The target is the acyl carrier protein from Devosia.

Target sequence: MATPVLEAIKHIVGDTLGLGARSEKLTASTPLLGHVPELDSLAVVQLAMAIEREFDLTIPDEDFGGELFETVGSLVAYVEARTGAALSVTA

Starting binder sequence: RRRRRLRRLRRLARRLAERLQANGFSPELIDELFDEIDREGAREGFSPRELEILKRALRRFNFFITILGGGTVVTVDNIVSLFDEALDRELQ

Backbone model:
């Protein structure tokens, strides 16, 4: 069972990298940086911009590193922490 | 107009791509690239807000070129796509 964030991230990854039907095979454990040839330096920045737009986030430069893009799951966890943190700290 | 913006971005991107290809990746280069964006981007008619958007996108692009060990080909088209998408996202 996939979470709404996981499904959104899979769509964004698939669209950004031009994966087509391959995007349906993405899981949280799918490795990205260094394992997907379509994910080059341009694609990493494009992917980040798409995530920021989709989730209305601003990824600070200190978070913008290789660990963030290690797997699909690392992207999902990052977004969930930002949305989960916002839900946990309702004013 | 989107097409006029793309032509202006292409002129700017050409200058940036030449610097990136000629000099490699270093913190000192990013300052020179930012100066080029300010000078030539203003000449091309981009607002200060637009210029800041372009600089943020370029900083991230330059950072990951360093991390990936130069495996990325820096082209005019890559930079134009980066900049056009950044403007679309941030100005909406």

Nothing here was measured in the lab: the structures and all effects on binding are a model's predictions.

The first step made two swaps in the binder, F61D and L82F, and the result was predicted to bind far worse. Phe61 had rested against the target's Ser41 and Leu42, and Leu82 against its Leu42 and Val45. A charged aspartate would suit that greasy patch poorly, but the variant could not be placed reliably, so the cause was uncertain. The starting sequence remained the working design.

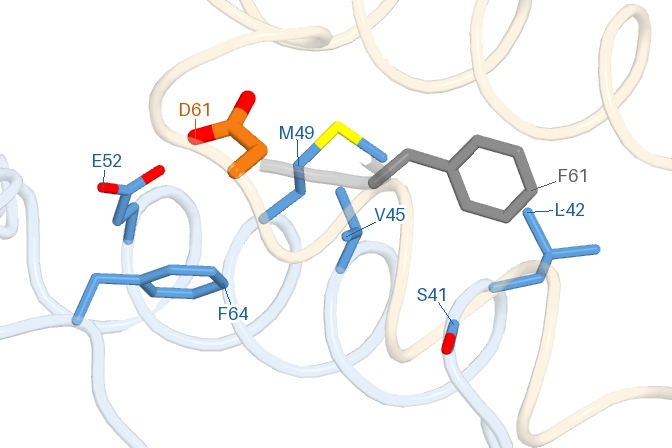
F61D near the target's Ser41, Leu42 and Val45, with the variant laid onto the earlier pose, the old side chain gray, the new one orange and target residues blue. Throughout, dashed lines are the polar contacts of just the one model drawn; the description keeps to bonds found in a majority of the models.

R56Q with L82W was predicted to bind worse. Glutamine could not replace Arg56's salt bridge to the target's Glu52, and tryptophan was much bulkier than leucine. Either might have mattered, but the pose was too uncertain to tell.

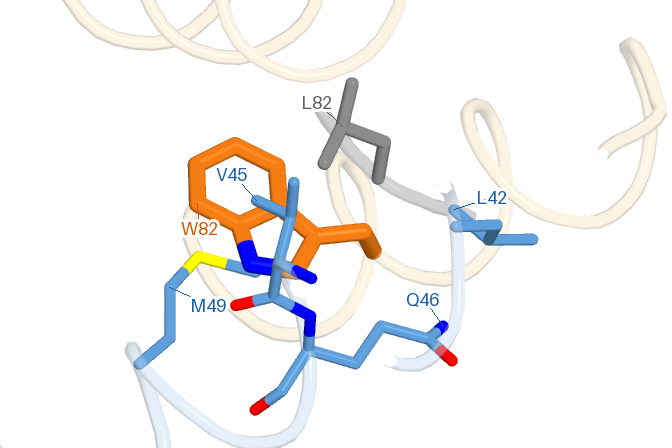
L82W by the target's Leu42, Val45, Gln46 and Met49, with the variant laid onto the earlier pose.

Lysine at both positions, R56K and L82K, also gave a design predicted to bind worse. It preserved the charge at 56 while adding one where leucine had met hydrophobic target side chains. Again, no trustworthy pose emerged.

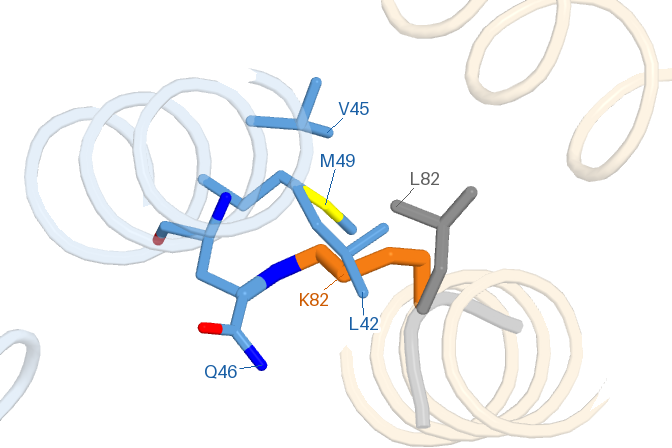
L82K with the target's Leu42, Val45, Gln46 and Met49.

F63K came next and was predicted to bind better. The binder's phenylalanine had lain against the target's Phe64 and Gly65. Lysine kept the contact with Phe64 and hydrogen-bonded to the backbone of that residue and of the target's Asp61. A long chain with a polar tip apparently suited this loop, even though the binder's Arg60 lost its salt bridge to Asp61. This became the working design.

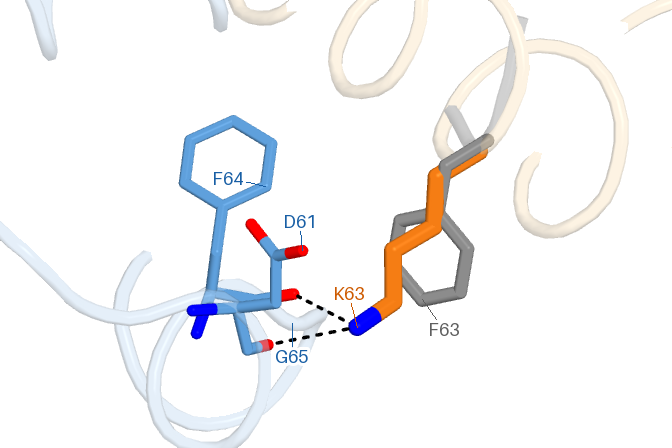
F63K beside the target's Asp61, Phe64 and Gly65.

With F61Y and F64W, the binder was predicted to bind worse. Both larger rings kept their predecessors' contacts. Elsewhere, Lys63 stopped leaning on the target's Phe64, and Leu82 traded the target's Leu42 for Met49. The extra bulk may have disturbed neighboring residues without reaching anything new.

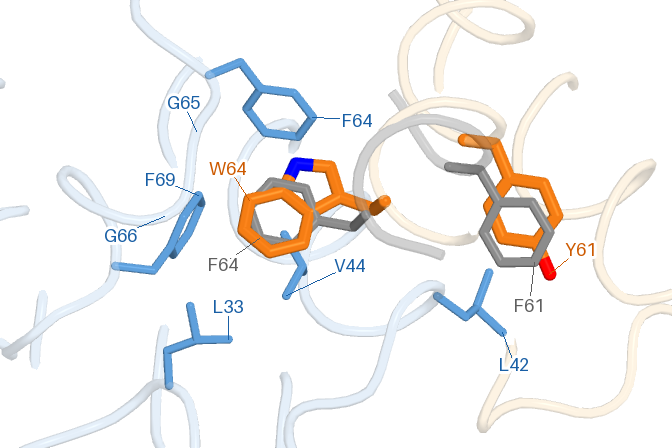
F64W and F61Y among the target's Leu33, Leu42, Val44, Phe64 and Phe69.

The pair A57V and F64M was predicted to bind better and was carried forward. Val57 had no lasting contact, where alanine had grazed the target's Val45. Met64 kept the target's Ser41, Val44, Phe64 and Gly65 but gave up its Leu33, Gly66 and Phe69. Meanwhile, the binder's Phe61, Ile67 and Leu82 reached the target's Val45, Gly65 and Gln46, respectively, and Arg56 lost its salt bridge. Flexible methionine may have let the helices settle, though neither swap was tried alone.

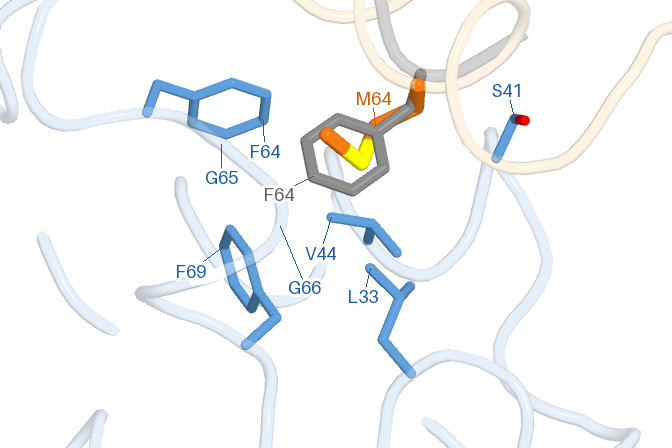
F64M with the target's Leu33, Ser41, Val44, Phe64 and Gly65.

L68G and E85D together were predicted to bind worse. Leu68 had covered the target's Leu33 and Asp40, whereas glycine only brushed its Ser41. Asp85 exchanged contact with the target's Met49 for a salt bridge to its Arg53. That bridge seemingly could not offset the lost packing, and glycine also tends to destabilize helices.

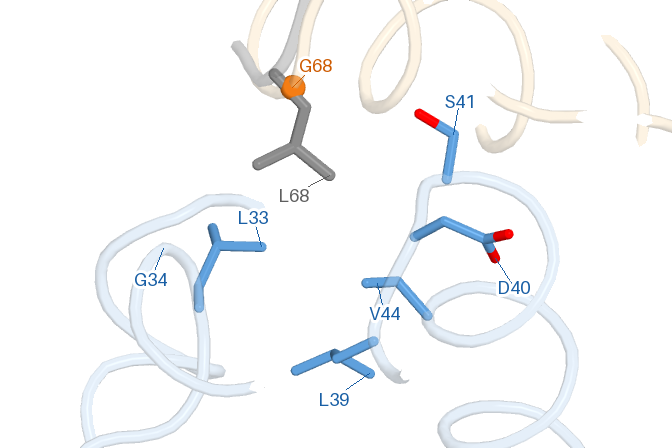
L68G near the target's Leu33, Asp40 and Ser41.

On its own, R60Y was predicted to bind worse. Like arginine, tyrosine touched the target's Val45 and Phe64 and hydrogen-bonded to the backbone of its Ile59. However, the salt bridge to the target's Glu52 became a neutral hydrogen bond. Positive charge at 60 seemed to matter, even with the binder's Arg56 pairing with Glu52 again.

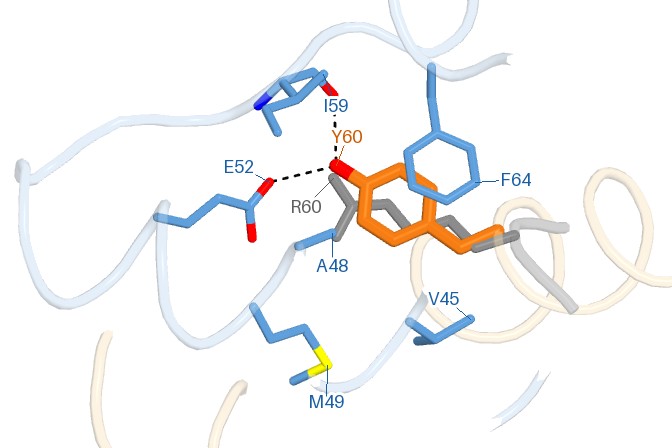
R60Y with the target's Val45, Glu52, Ile59 and Phe64.

The swap F61R left the design predicted to bind worse. Phenylalanine had contacted the target's Leu42 and Val45; arginine kept Leu42 but exchanged Val45 for Ser41. The binder's Met64 also lost a backbone hydrogen bond to Ser41. This hydrophobic spot was probably a poor home for a charge.

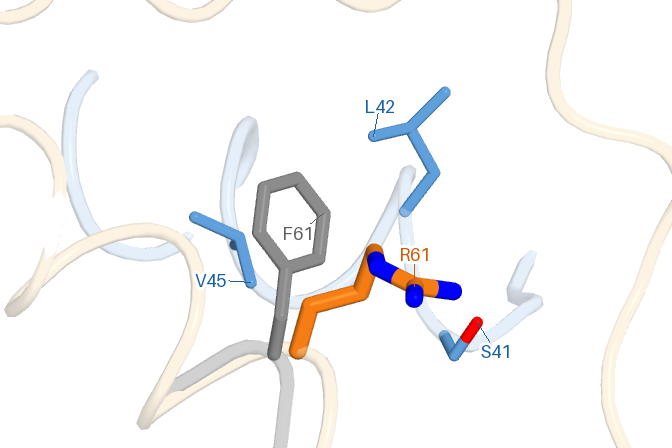
F61R against the target's Ser41, Leu42 and Val45.

Next came R60N with I67L, predicted to bind worse. The short, neutral asparagine hydrogen-bonded to the target's Glu52 and touched its Met49, but lost arginine's links to Val45, Ile59 and Phe64. Leu67 added the target's Phe64 and Phe69 to the existing Gly65 contact. The whole pose shifted, however, and binder residue 61 left the target's Leu42 and Val45, suggesting that local gains had come at the expense of the central fit.

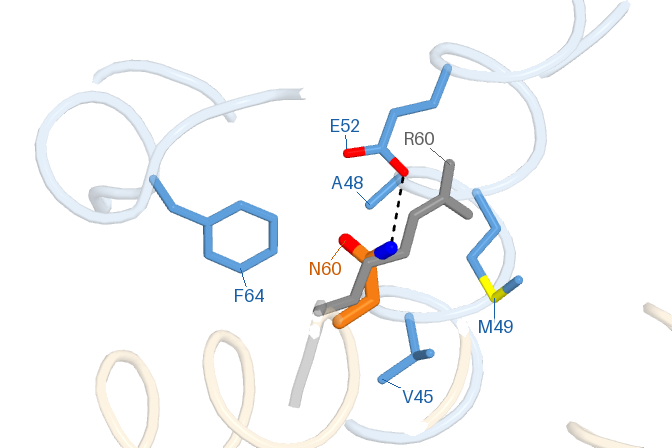
R60N near the target's Val45, Met49, Glu52 and Phe64, with the old binder laid onto the new pose.

L82S, a single swap, was predicted to bind worse. Leucine had spanned the target's Leu42, Val45, Gln46 and Met49, and serine reached only Met49. A small polar side chain apparently left too much of this helix face uncovered.

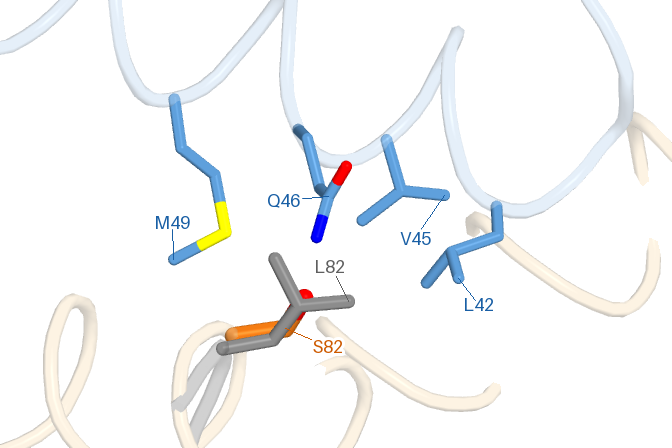
L82S facing the target's Leu42, Val45, Gln46 and Met49.

A variant carrying R59K and E85N was predicted to bind worse. Lys59 retained the salt bridge to the target's Asp61 but not arginine's additional packing there. Asn85 merely skimmed the target's Met49, which glutamate had leaned on. Both replacements offered less surface, a plausible cost.

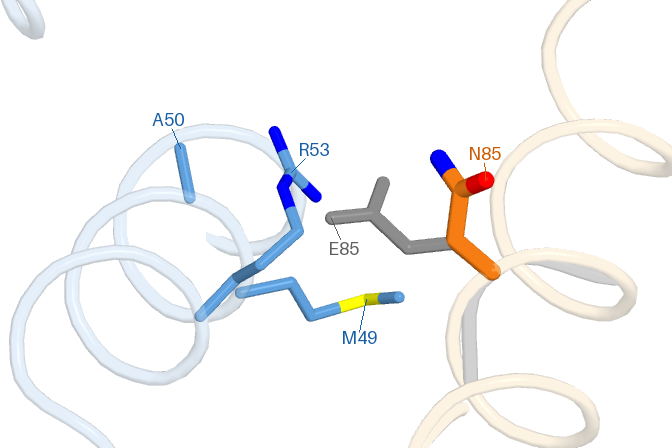
E85N beside the target's Met49 and Arg53.

For L82I, predicted binding was about the same, and the working design kept leucine. Isoleucine met the same target residues, Leu42, Val45, Gln46 and Met49. The site seemed to accept different branching when size and hydrophobicity were preserved.

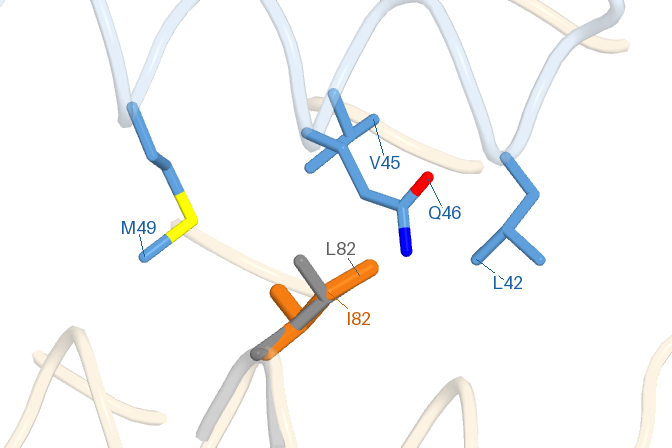
L82I facing the target's Leu42, Val45, Gln46 and Met49.

T72E and V74F, in a binder loop, made little difference to predicted binding and were not kept. Threonine had only grazed the target; glutamate hydrogen-bonded to its Ser41 but sat near the like charge of its Asp40. Phe74 had less contact with the target's Leu42 than valine did. Gains and losses may have canceled.

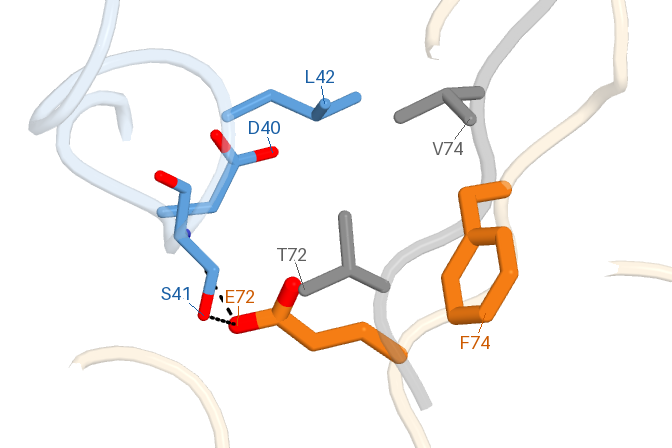
T72E and V74F near the target's Asp40, Ser41 and Leu42.

The combination of L82H and A86I was predicted to bind far worse. Histidine kept the target's Val45 and Met49 but lost its Leu42 and Gln46, and Ile86 lacked even alanine's faint contact with Met49. The binder's Arg60 also came away from Val45. A flat, polar ring looked like a poor substitute for leucine.

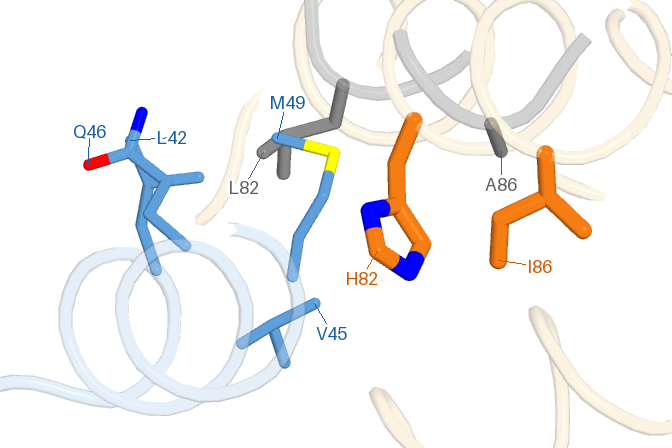
L82H and A86I with the target's Leu42, Val45, Gln46 and Met49.

Paired with E85S instead, L82H again gave a design predicted to bind far worse. Histidine replaced packing against the target's Leu42 with a hydrogen bond to its backbone, while Ser85 lost hold of the target's Met49. Two large drops cast suspicion on histidine, although it was never tried alone.

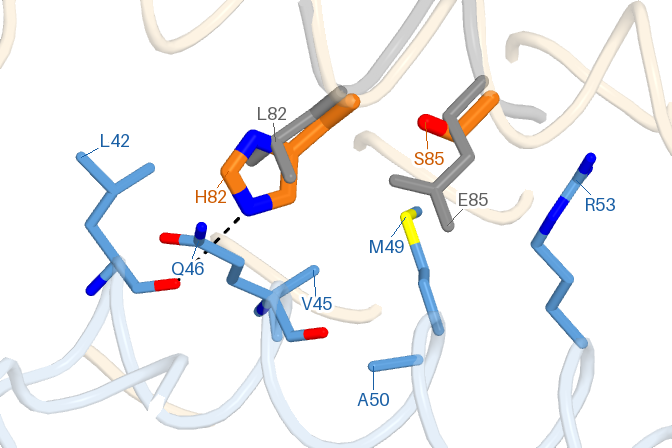
L82H and E85S with the target's Leu42, Val45, Met49 and Arg53.

L82Y plus R89Q was predicted to bind worse. Tyrosine lost the target's Leu42 and Gln46. Arg89 had formed a salt bridge with the target's Asp56 and hydrogen bonds to the backbone of its Glu52 and Leu57, whereas the shorter, uncharged glutamine hardly reached that area. Either loss could have contributed.

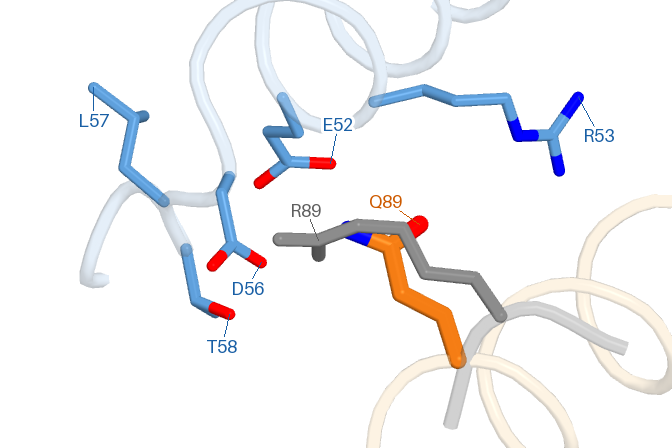
R89Q near the target's Glu52, Arg53, Asp56 and Leu57.

With F61L and G71P, the design was predicted to bind better, and it became the working design. Leu61 preserved contact with the target's Leu42 and Val45. Pro71 lay against Leu42, where glycine had made no stable contact, and the binder's Ile79 joined it as Asn78 withdrew. Met64 lost its backbone hydrogen bond, but the binder's Gly69 and Thr72 gained ones to the target's Ser41 and Asp40, respectively. Proline may have stiffened the loop in a useful shape, though the two swaps' contributions could not be separated.

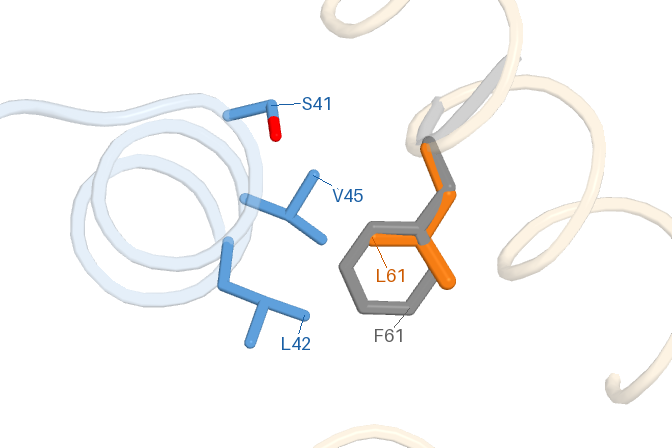
F61L against the target's Ser41, Leu42 and Val45.

R43A with E90Y was predicted to bind worse. Binder position 43 stayed clear of the target, while Tyr90 gained packing and a hydrogen bond with the target's Glu52. However, the binder's Arg60 lost the target's Val45, and Leu61 lost its Leu42. A new contact at the edge may have cost more central ones.

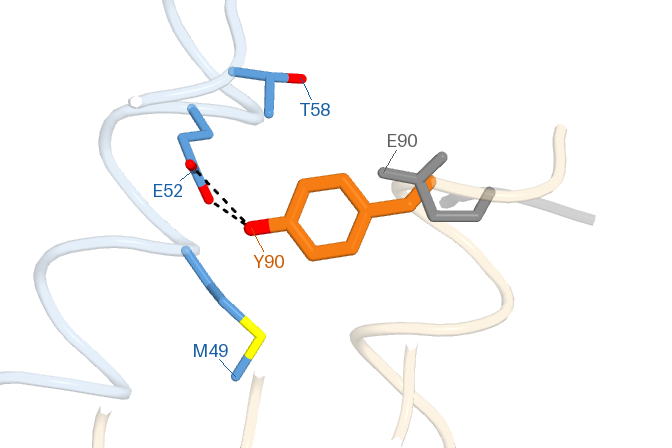
E90Y near the target's Met49, Glu52 and Thr58.

The best design overall carried A57V, F61L, F63K, F64M and G71P. It was predicted to bind far better than the start, with a confidently modeled interface.

Final binder sequence: RRRRRLRRLRRLARRLAERLQANGFSPELIDELFDEIDREGAREGFSPRELEILKRVLRRLNKMITILGGPTVVTVDNIVSLFDEALDRELQ

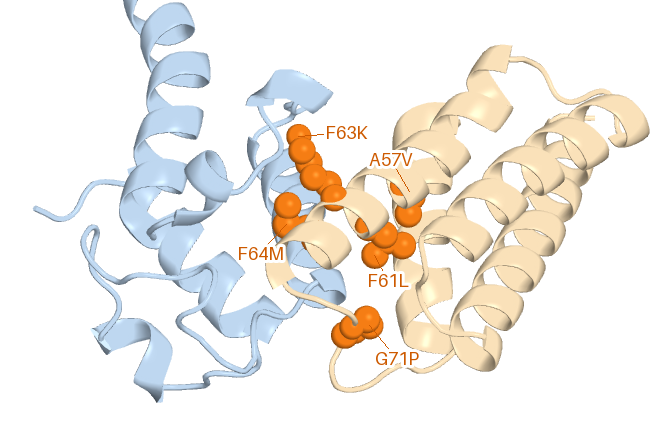
The final complex, with the target pale blue, the binder pale orange and side chains that differ from the start as orange spheres.

For this target, the predictions favored medium-sized hydrophobic side chains over its Leu42, Val45 and Met49: leucine at binder position 61, and leucine or isoleucine at 82. Binder Met64 and Leu68 covered the neighboring surface around the target's Val44, Phe64 and Leu33, while the loop carrying Pro71 met its Asp40, Ser41 and Leu42.

Around that core, the predictions favored long, positive side chains. The binder's Arg59, Arg60 and Arg89 paired with the target's Asp61, Glu52 and Asp56, respectively, and Lys63 bonded to target backbone. Binder Glu85 reached both the target's Met49 and its Arg53.

The clearest things to avoid, from single swaps, were arginine at 61, serine at 82 and loss of the charge at 60. Paired swaps also argued, less directly, against rings or charge at 82, bulkier rings at 61 and 64, and shorter side chains at 68, 85 and 89.